The surface covered by the binder lay mostly on loops of the target, a sulfatase-modifying factor enzyme-like domain-containing protein from Nitrospinota. It comprised an aromatic patch bordered by acidic residues and, beside it, a basic stretch surrounding a phenylalanine. All structures and binding outcomes described here were computed, and none was measured in the laboratory.

Target sequence: MKIDSGIVWKNLSRYLVSFGLILILNGCLPWITGTEDEMVLVPEGSFVMGYNIENDAEWGDTDEEPVHEVFLKPYYIDRYEVNASDFSDFLNKYPDKASRYFQTGSGVTIEKVDNVFHPRPGLEDYPANRVSWYGADEYCRSINKRLPTEAEWEKAARGTDSRVFPWGDDFPTNERVTFRRKFVKLGFKAMEPVHSMPEGRSPYGAHHMAGNVWEWVADWYEDGYYEETPFANPEGPDSGISKVLRGGNWYYKAYYMRTTYRFNERPEVFKIWQGFRCAAGHRAS

Starting binder sequence: MSEEVKKAIKELKEEFDKDFKDILEEMLKYQKIFKRPQPKKTIELAKKDYEEEWKEFIKESYPENYEEILEEAKKEFEAFLKELSPSYKGLEE

Predicted starting complex, target first:
Amino acid sequence: MKIDSGIVWKNLSRYLVSFGLILILNGCLPWITGTEDEMVLVPEGSFVMGYNIENDAEWGDTDEEPVHEVFLKPYYIDRYEVNASDFSDFLNKYPDKASRYFQTGSGVTIEKVDNVFHPRPGLEDYPANRVSWYGADEYCRSINKRLPTEAEWEKAARGTDSRVFPWGDDFPTNERVTFRRKFVKLGFKAMEPVHSMPEGRSPYGAHHMAGNVWEWVADWYEDGYYEETPFANPEGPDSGISKVLRGGNWYYKAYYMRTTYRFNERPEVFKIWQGFRCAAGHRAS
Amino acid sequence: MSEEVKKAIKELKEEFDKDFKDILEEMLKYQKIFKRPQPKKTIELAKKDYEEEWKEFIKESYPENYEEILEEAKKEFEAFLKELSPSYKGLEE
């Protein structure tokens, strides 16, 4: 298995494109060299967003209705949740703002020792957790990325076949997803490394789009928003009180592992089950 | 069996038996709603996942008696499965 982290590719110039590289041009990837192992391409097109409860409310919520079609331009999304090592490096670059981005404590994968942030030993590749929305947003921007929109997150997890979970319709097991681990006393001992669990990957190859940590997205949360979602590249409401979280976490049961499940929290709040991943390329609007 | 082992087993039964029943109920509801029969393998994987969670709980709470407690927990779980209601057997179809 090839390690997908830490490989950095140089940007290709027009002078490096030879006759033997014509196949590369159809991918439109000369601007994203070195990110192919770190990010997945989600192709242009429509998908069905949301879940129609019909007469059975046990496996869906009203904020997932109505089911609607969304068109997205192509974009990249991180293959893996942002890990403790990379987020620690970011916190150390902005020590004056770190208290807005992140909070240390029990169950957190990052610790502060002698005023320097470090992954706890052995947790370098575990998700950064207890991250505020501001910490997630500023991290992605600091590396010329962004948070995904809610629609981008859902398409990356669900694909175009309306599957229940990122891996398909089979009921969750811990071969595929980090979930229902409520008996472990420390949060980081209930999590998994961001590269792990390939059997649970989404149709585009993203890992942990269910379980592990909740993932912040760019959108403000509004429970009725699907009634008014634009067809193309929706970005959520213009304002709100809470930001959207997606994917569930290690603690919650299978219901919360559904690709369509929506959660929310105020952007400044720190919880041990809150992490994120970044996106890149064309945004809606 | 030592007093610490007995305490650990009591705590395991109080926390884990209810949770395992809850996961079986969740599987049955999922199967009904989505019309997706769950294969026998899915139930066996759920048992395996549950046993892995025991290991982590015991390591954190009772590290000095880990092996004895783990061995007793497996026996108690097998006894519990024998007493479990017929609802979990519907998942094997």
């Amino acid at each position: 298995m090839k390690i997908d982290s830490g490989i950095v590719w140089k940007n290709l110039s027009r002078y490096l494109v030879s006759f033997g590289l014509i196949l590369i041009l159809n991918g439109c990837l000369p601007w994203i060299t070195g990110t192919e192992d770190e990010m997945v391409l989600v192709p242009e097109g429509s998908f069905v967003m949301g879940y129609n409860i019909e007469n059975d409310a046990e496996w869906g919520d009203t904020d997932e209705e109505p089911v609607h079609e969304v068109f997205l331009k192509p974009y990249y999304i991180d293959r893996y949740e942002v890990n403790a090592s990379d987020f620690s490096d970011f916190l150390n670059k902005y020590p004056d703002k770190a208290s807005r981005y992140f909070q240390t404590g029990s169950g957190v994968t990052i610790e502060k020792v002698d005023n320097v942030f470090h992954p706890r030993p052995g947790l370098e590749d575990y998700p950064a957790n207890r991250v505020s929305w501001y910490g997630a947003d500023e991290y992605c921007r600091s590396i010329n990325k962004r948070l995904p929109t809610e629609a981008e997150w859902e398409k990356a997890a669900r694909g175009t076949d309306s599957r229940v979970f990122p891996w398909g319709d089979d009921f969750p097991t811990n071969e595929r997803v980090t979930f229902r681990r409520k008996f472990v006393k420390l949060g980081f001992k209930a999590m998994e490394p961001v590269h792990s669990m390939p059997e649970g990957r989404s149709p585009y190859g993203a890992h942990h789009m269910a379980g592990n940590v909740w993932e912040w997205v760019a959108d403000w949360y509004e429970d009725g928003y699907y009634e008014e979602t634009p067809f193309a590249n929706p970005e959520g409401p213009d304002s709100g009180i809470s930001k959207v979280l997606r994917g569930g976490n290690w603690y919650y049961k299978a219901y919360y592992m559904r690709t369509t499940y929506r959660f929310n929290e105020r952007p400044e709040v720190f919880k041990i089950w809150q992490g994120f991943r970044c996106a890149a390329g064309h945004r809606a609007s | 069996m030592s007093e610490e082992v007995k305490k650990a087993i009591k705590e395991l039964k109080e926390e884990f038996d209810k949770d395992f029943k809850d996961i079986l109920e969740e599987m049955l509801k999922y199967q009904k709603i989505f019309k997706r029969p769950q294969p026998k393998k899915t139930i066996e994987l759920a048992k395996k996942d549950y046993e892995e969670e025991w290991k982590e709980f015991i390591k954190e709470s009772y590290p000095e008696n880990y092996e004895e407690i783990l061995e007793e927990a497996k026996k108690e779980f097998e006894a519990f499965l024998k007493e479990l209601s017929p609802s979990y057997k519907g998942l094997e179809e």

The binder's first helix ran from target F183 past R180 to the aromatic patch of W59, F165 and F171. A loop then passed target D169, and the second helix returned along target residues 173 to 189. Each trial introduced mutations into the parent, the best binder up to that point, and was compared with it.

The first trial combined M27Q and F34M. Binder M27 had rested on target F171, and F34 on target Y51, W59 and V164. Following these mutations, predicted binding was greatly reduced. Q27 still touched target F171, while M34 exchanged the two aromatic partners for target D169. Poorer nonpolar packing at either position may have been responsible.

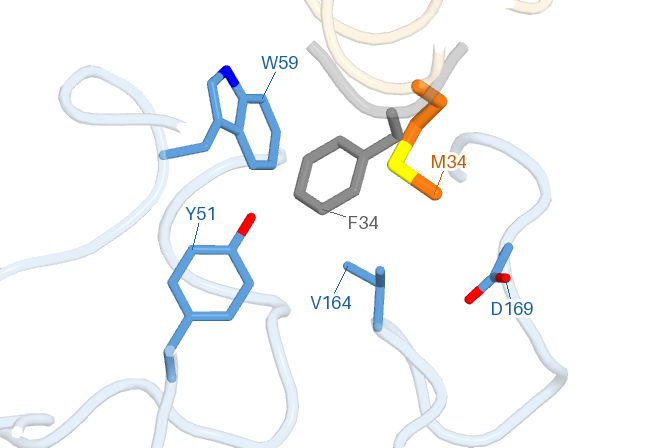
F34M beside target Y51, W59, V164 and D169, with the old side chain in gray, the new one in orange and target residues in blue. Here and below, any dashes link polar atoms that lie close in one sampled model; the description keeps to bonds found in a majority of the models.

Trial 2 paired L45M with E53R. Binder L45 had lain against target T173 and E175, while E53 touched target R181 and F183 and hydrogen-bonded to the backbone of K182 and F183. The variant showed no appreciable gain or loss in modelled binding. M45 kept the same neighbours, and R53 traded the glutamate's contacts for a hydrogen bond to the target R180 backbone, perhaps an even exchange.

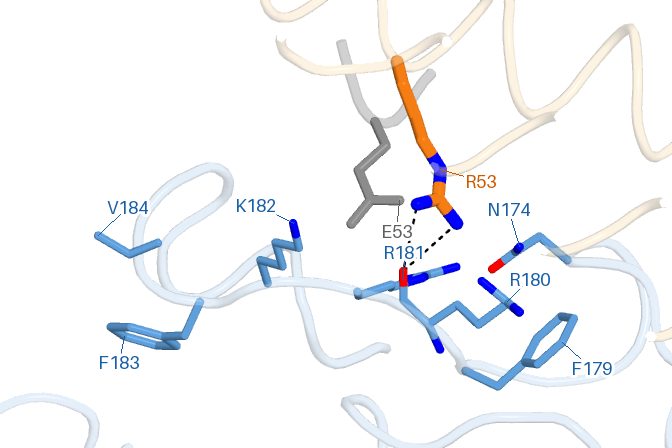
E53R near target R180, R181, K182 and F183.

Trial 3 introduced D19Y and R36S, replacing binder residues that formed salt bridges, D19 with target R180 and K182 and R36 with target D169. The changes seemed to hurt predicted binding. The binder shifted, Y19 lay against target R180, and S36 only grazed target D169 and D170. Removing charge pairs at two separate sites probably loosened the fit.

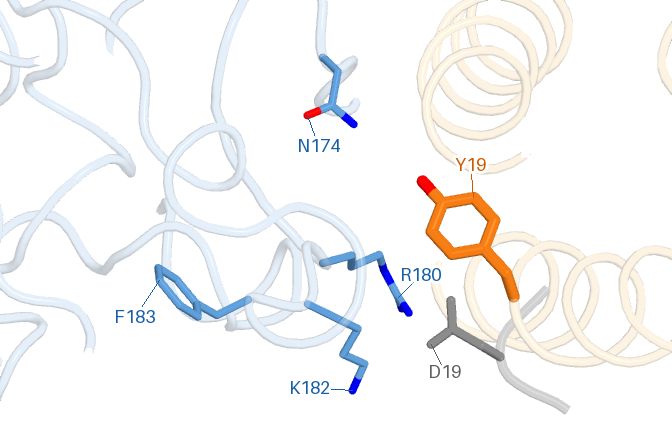
D19Y near target R180, K182 and F183.

In trial 4, E15S, D19R and I23E altered binder residues that had contacted target F183, the R180 to F183 stretch, and F171 and R180, respectively. Following these mutations, computed binding was essentially unaltered. S15 hardly reached target F183. R19 hydrogen-bonded to the backbone of target R180 but brought a like charge close to it, a cost that E23's new salt bridge with that arginine may have offset.

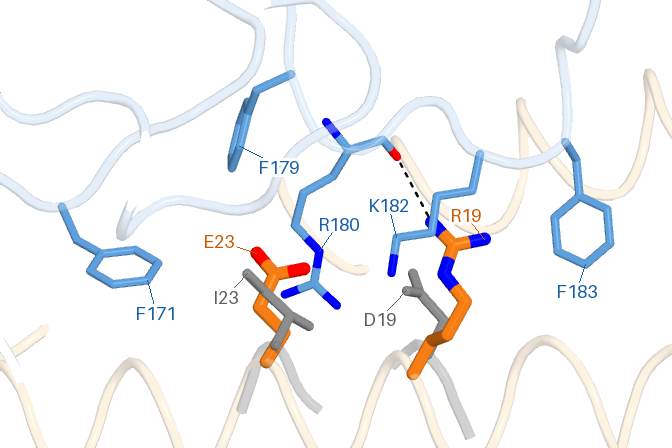
D19R and I23E near target F171, R180, K182 and F183.

Trial 5 combined D19I, E26K and F57R. Binder D19 had supplied the salt bridges described above, and F57 had just brushed target F183. Binder E26 had sat among target W59, F171, K253 and A254, hydrogen-bonding to the backbone of A254 and Y255. The variant was predicted to bind far worse and could not be placed reliably on the target. Lysine cannot accept hydrogen bonds through its side chain as glutamate does, although any of the three mutations could have contributed.

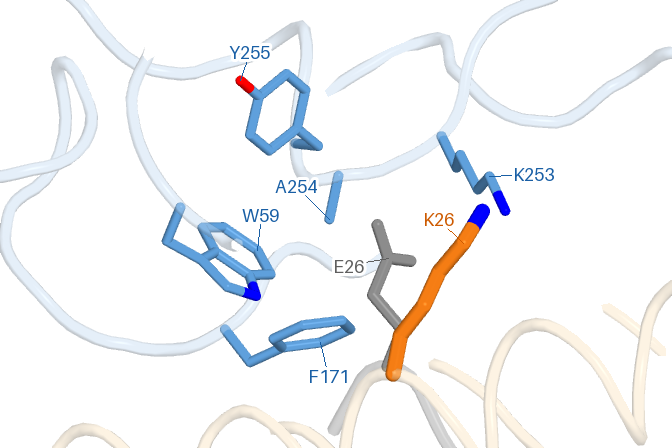
E26K, laid onto the parent's pose, among target W59, F171, K253, A254 and Y255.

Trial 6 tested E15K, K29A and F57V. Binder E15 and, marginally, F57 had touched target F183, and K29 had lain against target E58. The changes seemed to do little to predicted binding. K15 and V57 both contacted target F183, whereas A29 had no persistent partner, suggesting that the contact with target E58 was dispensable.

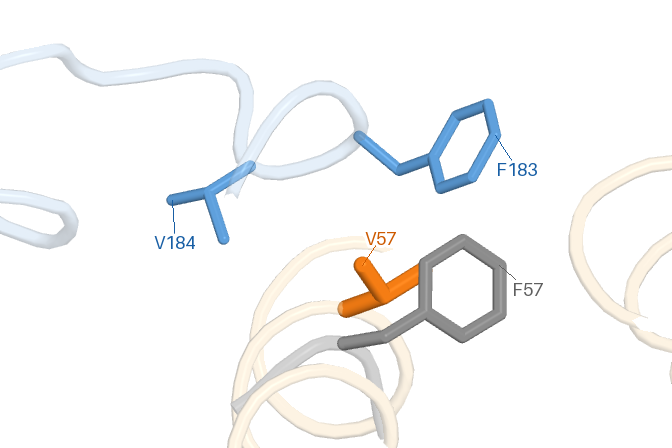
F57V beside target F183 and V184.

Trial 7 paired L45Q, at the binder position facing target T173 and E175, with W54F, where the tryptophan had made no lasting contact. Following these mutations, predicted binding was enhanced, and the variant became the parent. Q45 kept the same partners, F54 remained off the target, and binder Q38 gained a contact with target D170. Glutamine may have suited its polar neighbours better than leucine, but the contacts did not clearly explain the gain.

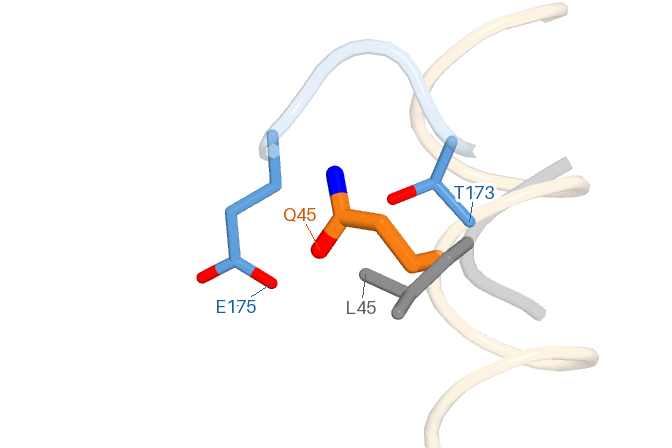
L45Q beside target T173 and E175.

Trial 8 combined F16M and E26K. Binder F16 had leaned on target F183, and in this parent E26 formed a salt bridge with target R180 alongside its backbone hydrogen bonds. The variant was expected to bind much worse, and no dependable binding arrangement emerged. E26K was common to both such failures, which implicated the loss of hydrogen-bond acceptors and the placing of a positive charge near target R180 and K253.

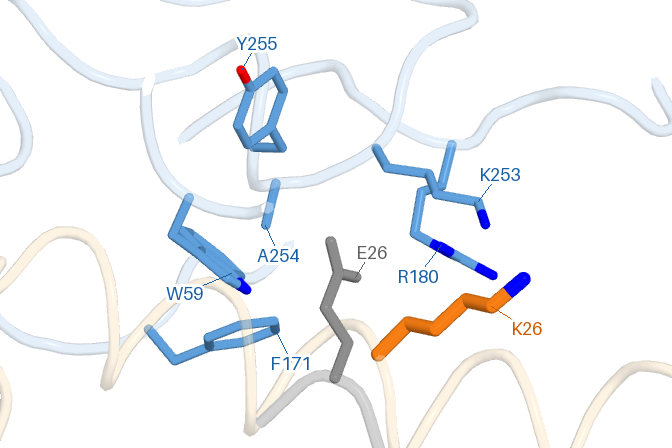
E26K, superimposed on the parent's pose, near target W59, F171, R180, K253, A254 and Y255.

In trial 9, F16R and I23E replaced nonpolar binder residues lying against target F183 and R180, respectively. The changes seemed to help predicted binding, and both were carried forward. R16 made no stable contact, but E23 touched target F171 and formed a salt bridge with R180, which binder D19 and E26 relinquished. Binder E15 also paired with target K182 and K185. Better charge matching was a plausible cause, though I23E had brought no net gain alongside different mutations in trial 4.

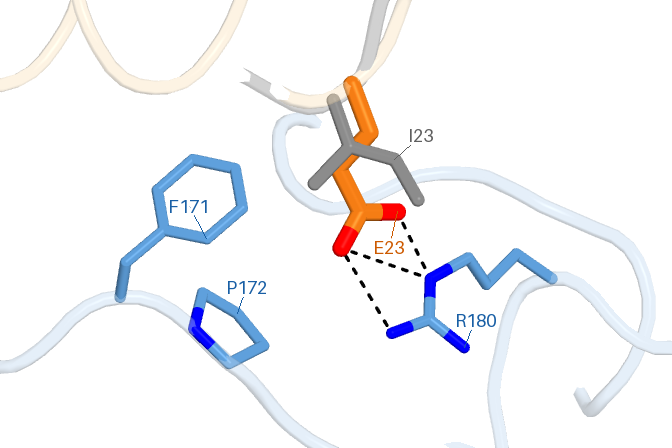
I23E near target F171, P172 and R180.

Trial 10 paired F34Y with E53R. Binder F34 had contacted target Y51, W59 and V164, and E53 now lay against target K185 and L186. Following these mutations, modelled binding was reduced. Of those three partners Y34 kept only V164, while R53 hydrogen-bonded to target N174 and pressed against R180 and R181. The added hydroxyl may have fitted poorly, or the arginine may have been repelled by its basic neighbours.

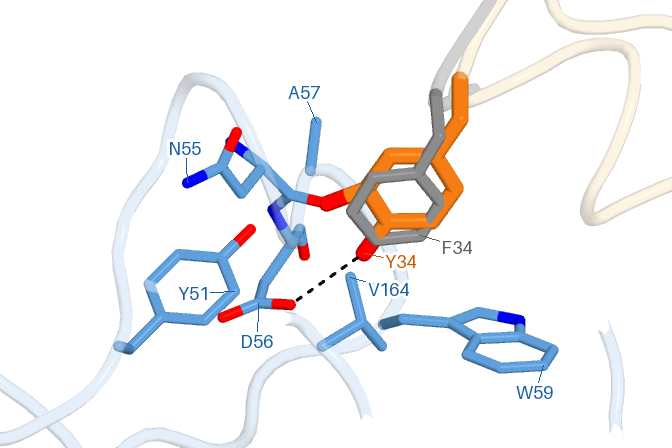
F34Y near target Y51, D56, W59 and V164.

Trial 11 combined the same E53R mutation with M27Y, at a binder position resting on target F171. The variant was predicted to bind worse. Y27 still touched target F171, R53 again approached target R180, and binder E23 lost its salt bridge to that residue. Since E53R had been tolerated in trial 2, its cost, if any, probably depended on the surrounding residues.

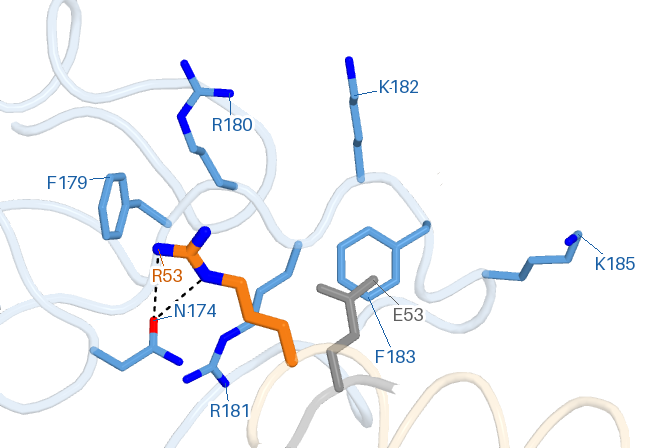
E53R near target N174, R180, F183 and K185.

Trial 12 introduced E53M and F57Y. Both original binder residues had touched target K185, and E53 also L186. The changes seemed to help computed binding, and the variant became the parent. M53 settled against target R181 and F183, Y57 joined it on F183, and binder E15 and D19 regained contact with that ring. Fuller enclosure of the phenylalanine was the likely benefit.

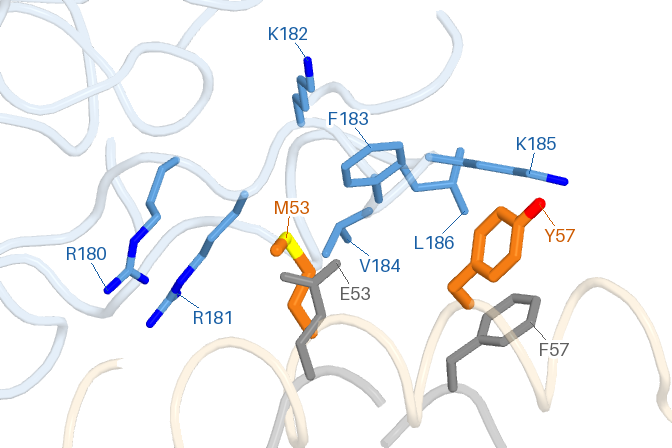
E53M and F57Y near target R181, F183, K185 and L186.

Trial 13 tested Y30F and Q38E. Binder Y30 had nestled among target W59, F165, D169 and F171, hydrogen-bonding to the D169 backbone, while Q38 touched target F171 and bonded to its backbone. Following these mutations, predicted binding was reduced. F30 preserved the packing but not the hydrogen bond, and E38 lost contact. Both missing bonds may have mattered, as may the new negative charge near target D169 and D170.

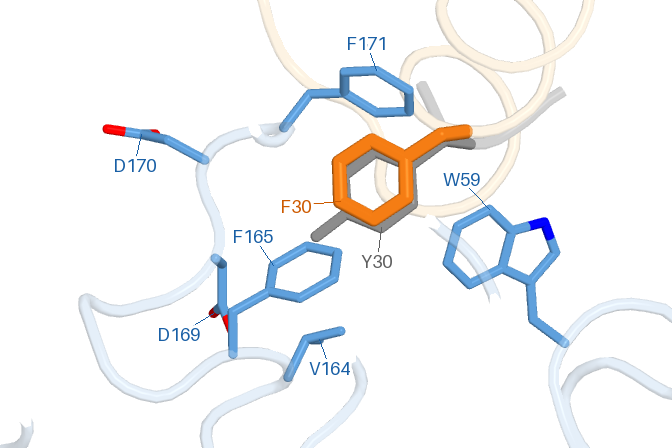
Y30F among target W59, F165, D169 and F171.

In trial 14, E15M and F54L altered two binder residues that now both touched target F183. The variant bound worse in the prediction. M15 maintained its contact but L54 did not, and binder E23 lost its salt bridge with target R180. The smaller leucine may have left F183 less covered, and removing the glutamate may have weakened attraction to the basic stretch.

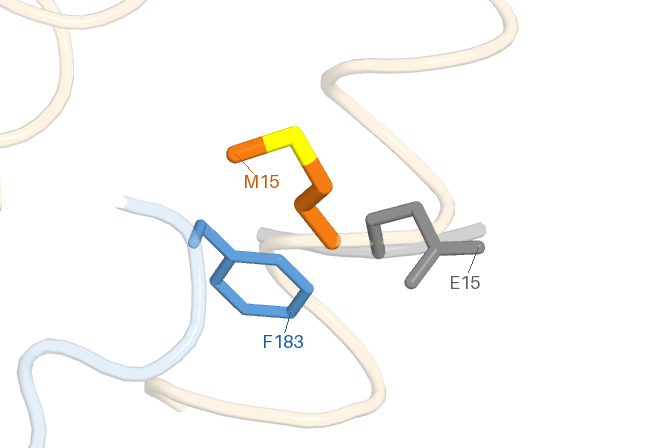
E15M beside target F183.

Trial 15 paired F34I, at the binder's contact with target Y51, W59 and V164, with R36K, at its salt bridge to target D169. The changes seemed to leave predicted binding about where it was. K36 preserved the salt bridge, and I34 only skimmed target V164 and D169. Binder Y30 gained a contact with target V164, possibly compensating. The aromatic contacts of F34 thus appeared not to be essential in this parent.

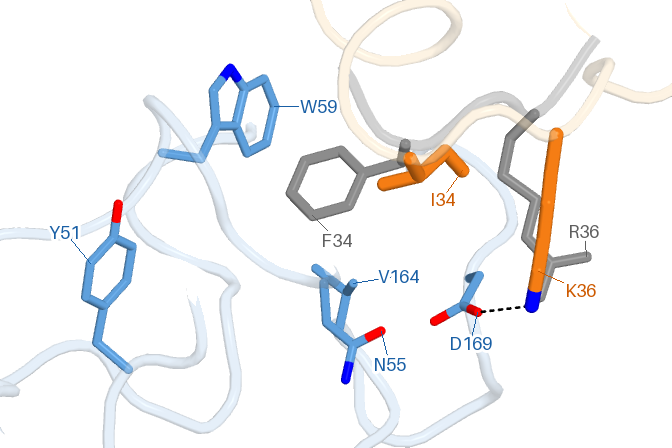
F34I and R36K near target Y51, W59, V164 and D169.

Trial 16 combined K10E, Q38I and E93K. Of the original binder residues only Q38 had consistently engaged the target, through the packing and backbone hydrogen bond at F171. Following these mutations, predicted binding was enhanced, and all three were retained. I38 lay against target F171 without the hydrogen bond, while binder E26 and R36 gained bonds to the backbone of target Y255 and D169, respectively. Isoleucine may have suited the ring better, although E10 and K93, still without contacts, could have acted indirectly.

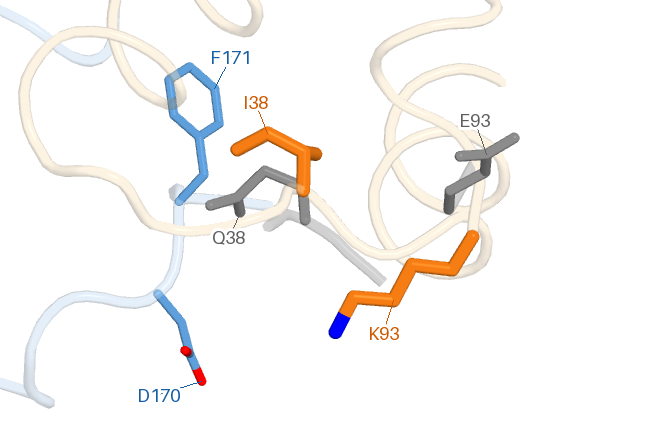
Q38I and E93K, shown with target D170 and F171.

This variant was the best overall, with a confidently modelled interface and far better predicted binding than the starting design. It carried K10E, F16R, I23E, Q38I, L45Q, E53M, W54F, F57Y and E93K.

Final binder sequence: MSEEVKKAIEELKEERDKDFKDELEEMLKYQKIFKRPIPKKTIEQAKKDYEEMFKEYIKESYPENYEEILEEAKKEFEAFLKELSPSYKGLEK

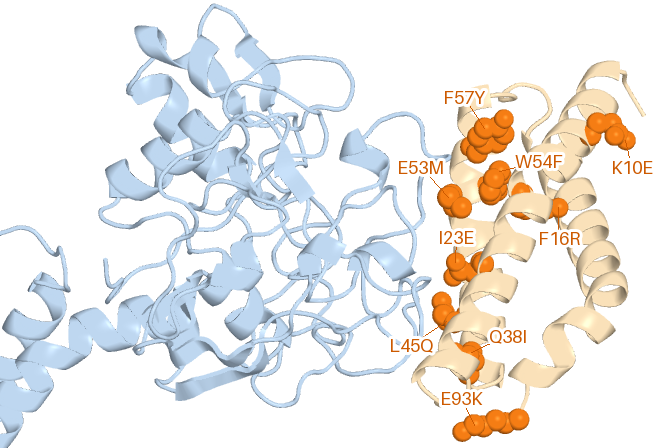
The final complex, with the target in pale blue, the binder in pale orange and side chains that differ from the start as orange spheres.

Taken together, the predictions favored nonpolar cover for the target's aromatic rings and complementary charges around them, although no mutation was tested alone. On the binder, they favored M53, F54 and Y57 around target F183, M27 and I38 against F171, and a tyrosine at position 30 that both packed into the aromatic patch and bonded to the D169 backbone. They also favored acidic residues at binder positions 19, 23 and 26 facing target R180, K182, K253 and the Y255 backbone, a positive residue at 36 beside target D169 and D170, and glutamine at 45. Phenylalanine or isoleucine was acceptable at binder position 34, while 29 appeared permissive. The predictions argued most strongly against lysine at binder position 26, and more tentatively against glutamine or tyrosine at 27, methionine or tyrosine at 34, glutamate at 38 and arginine at 53.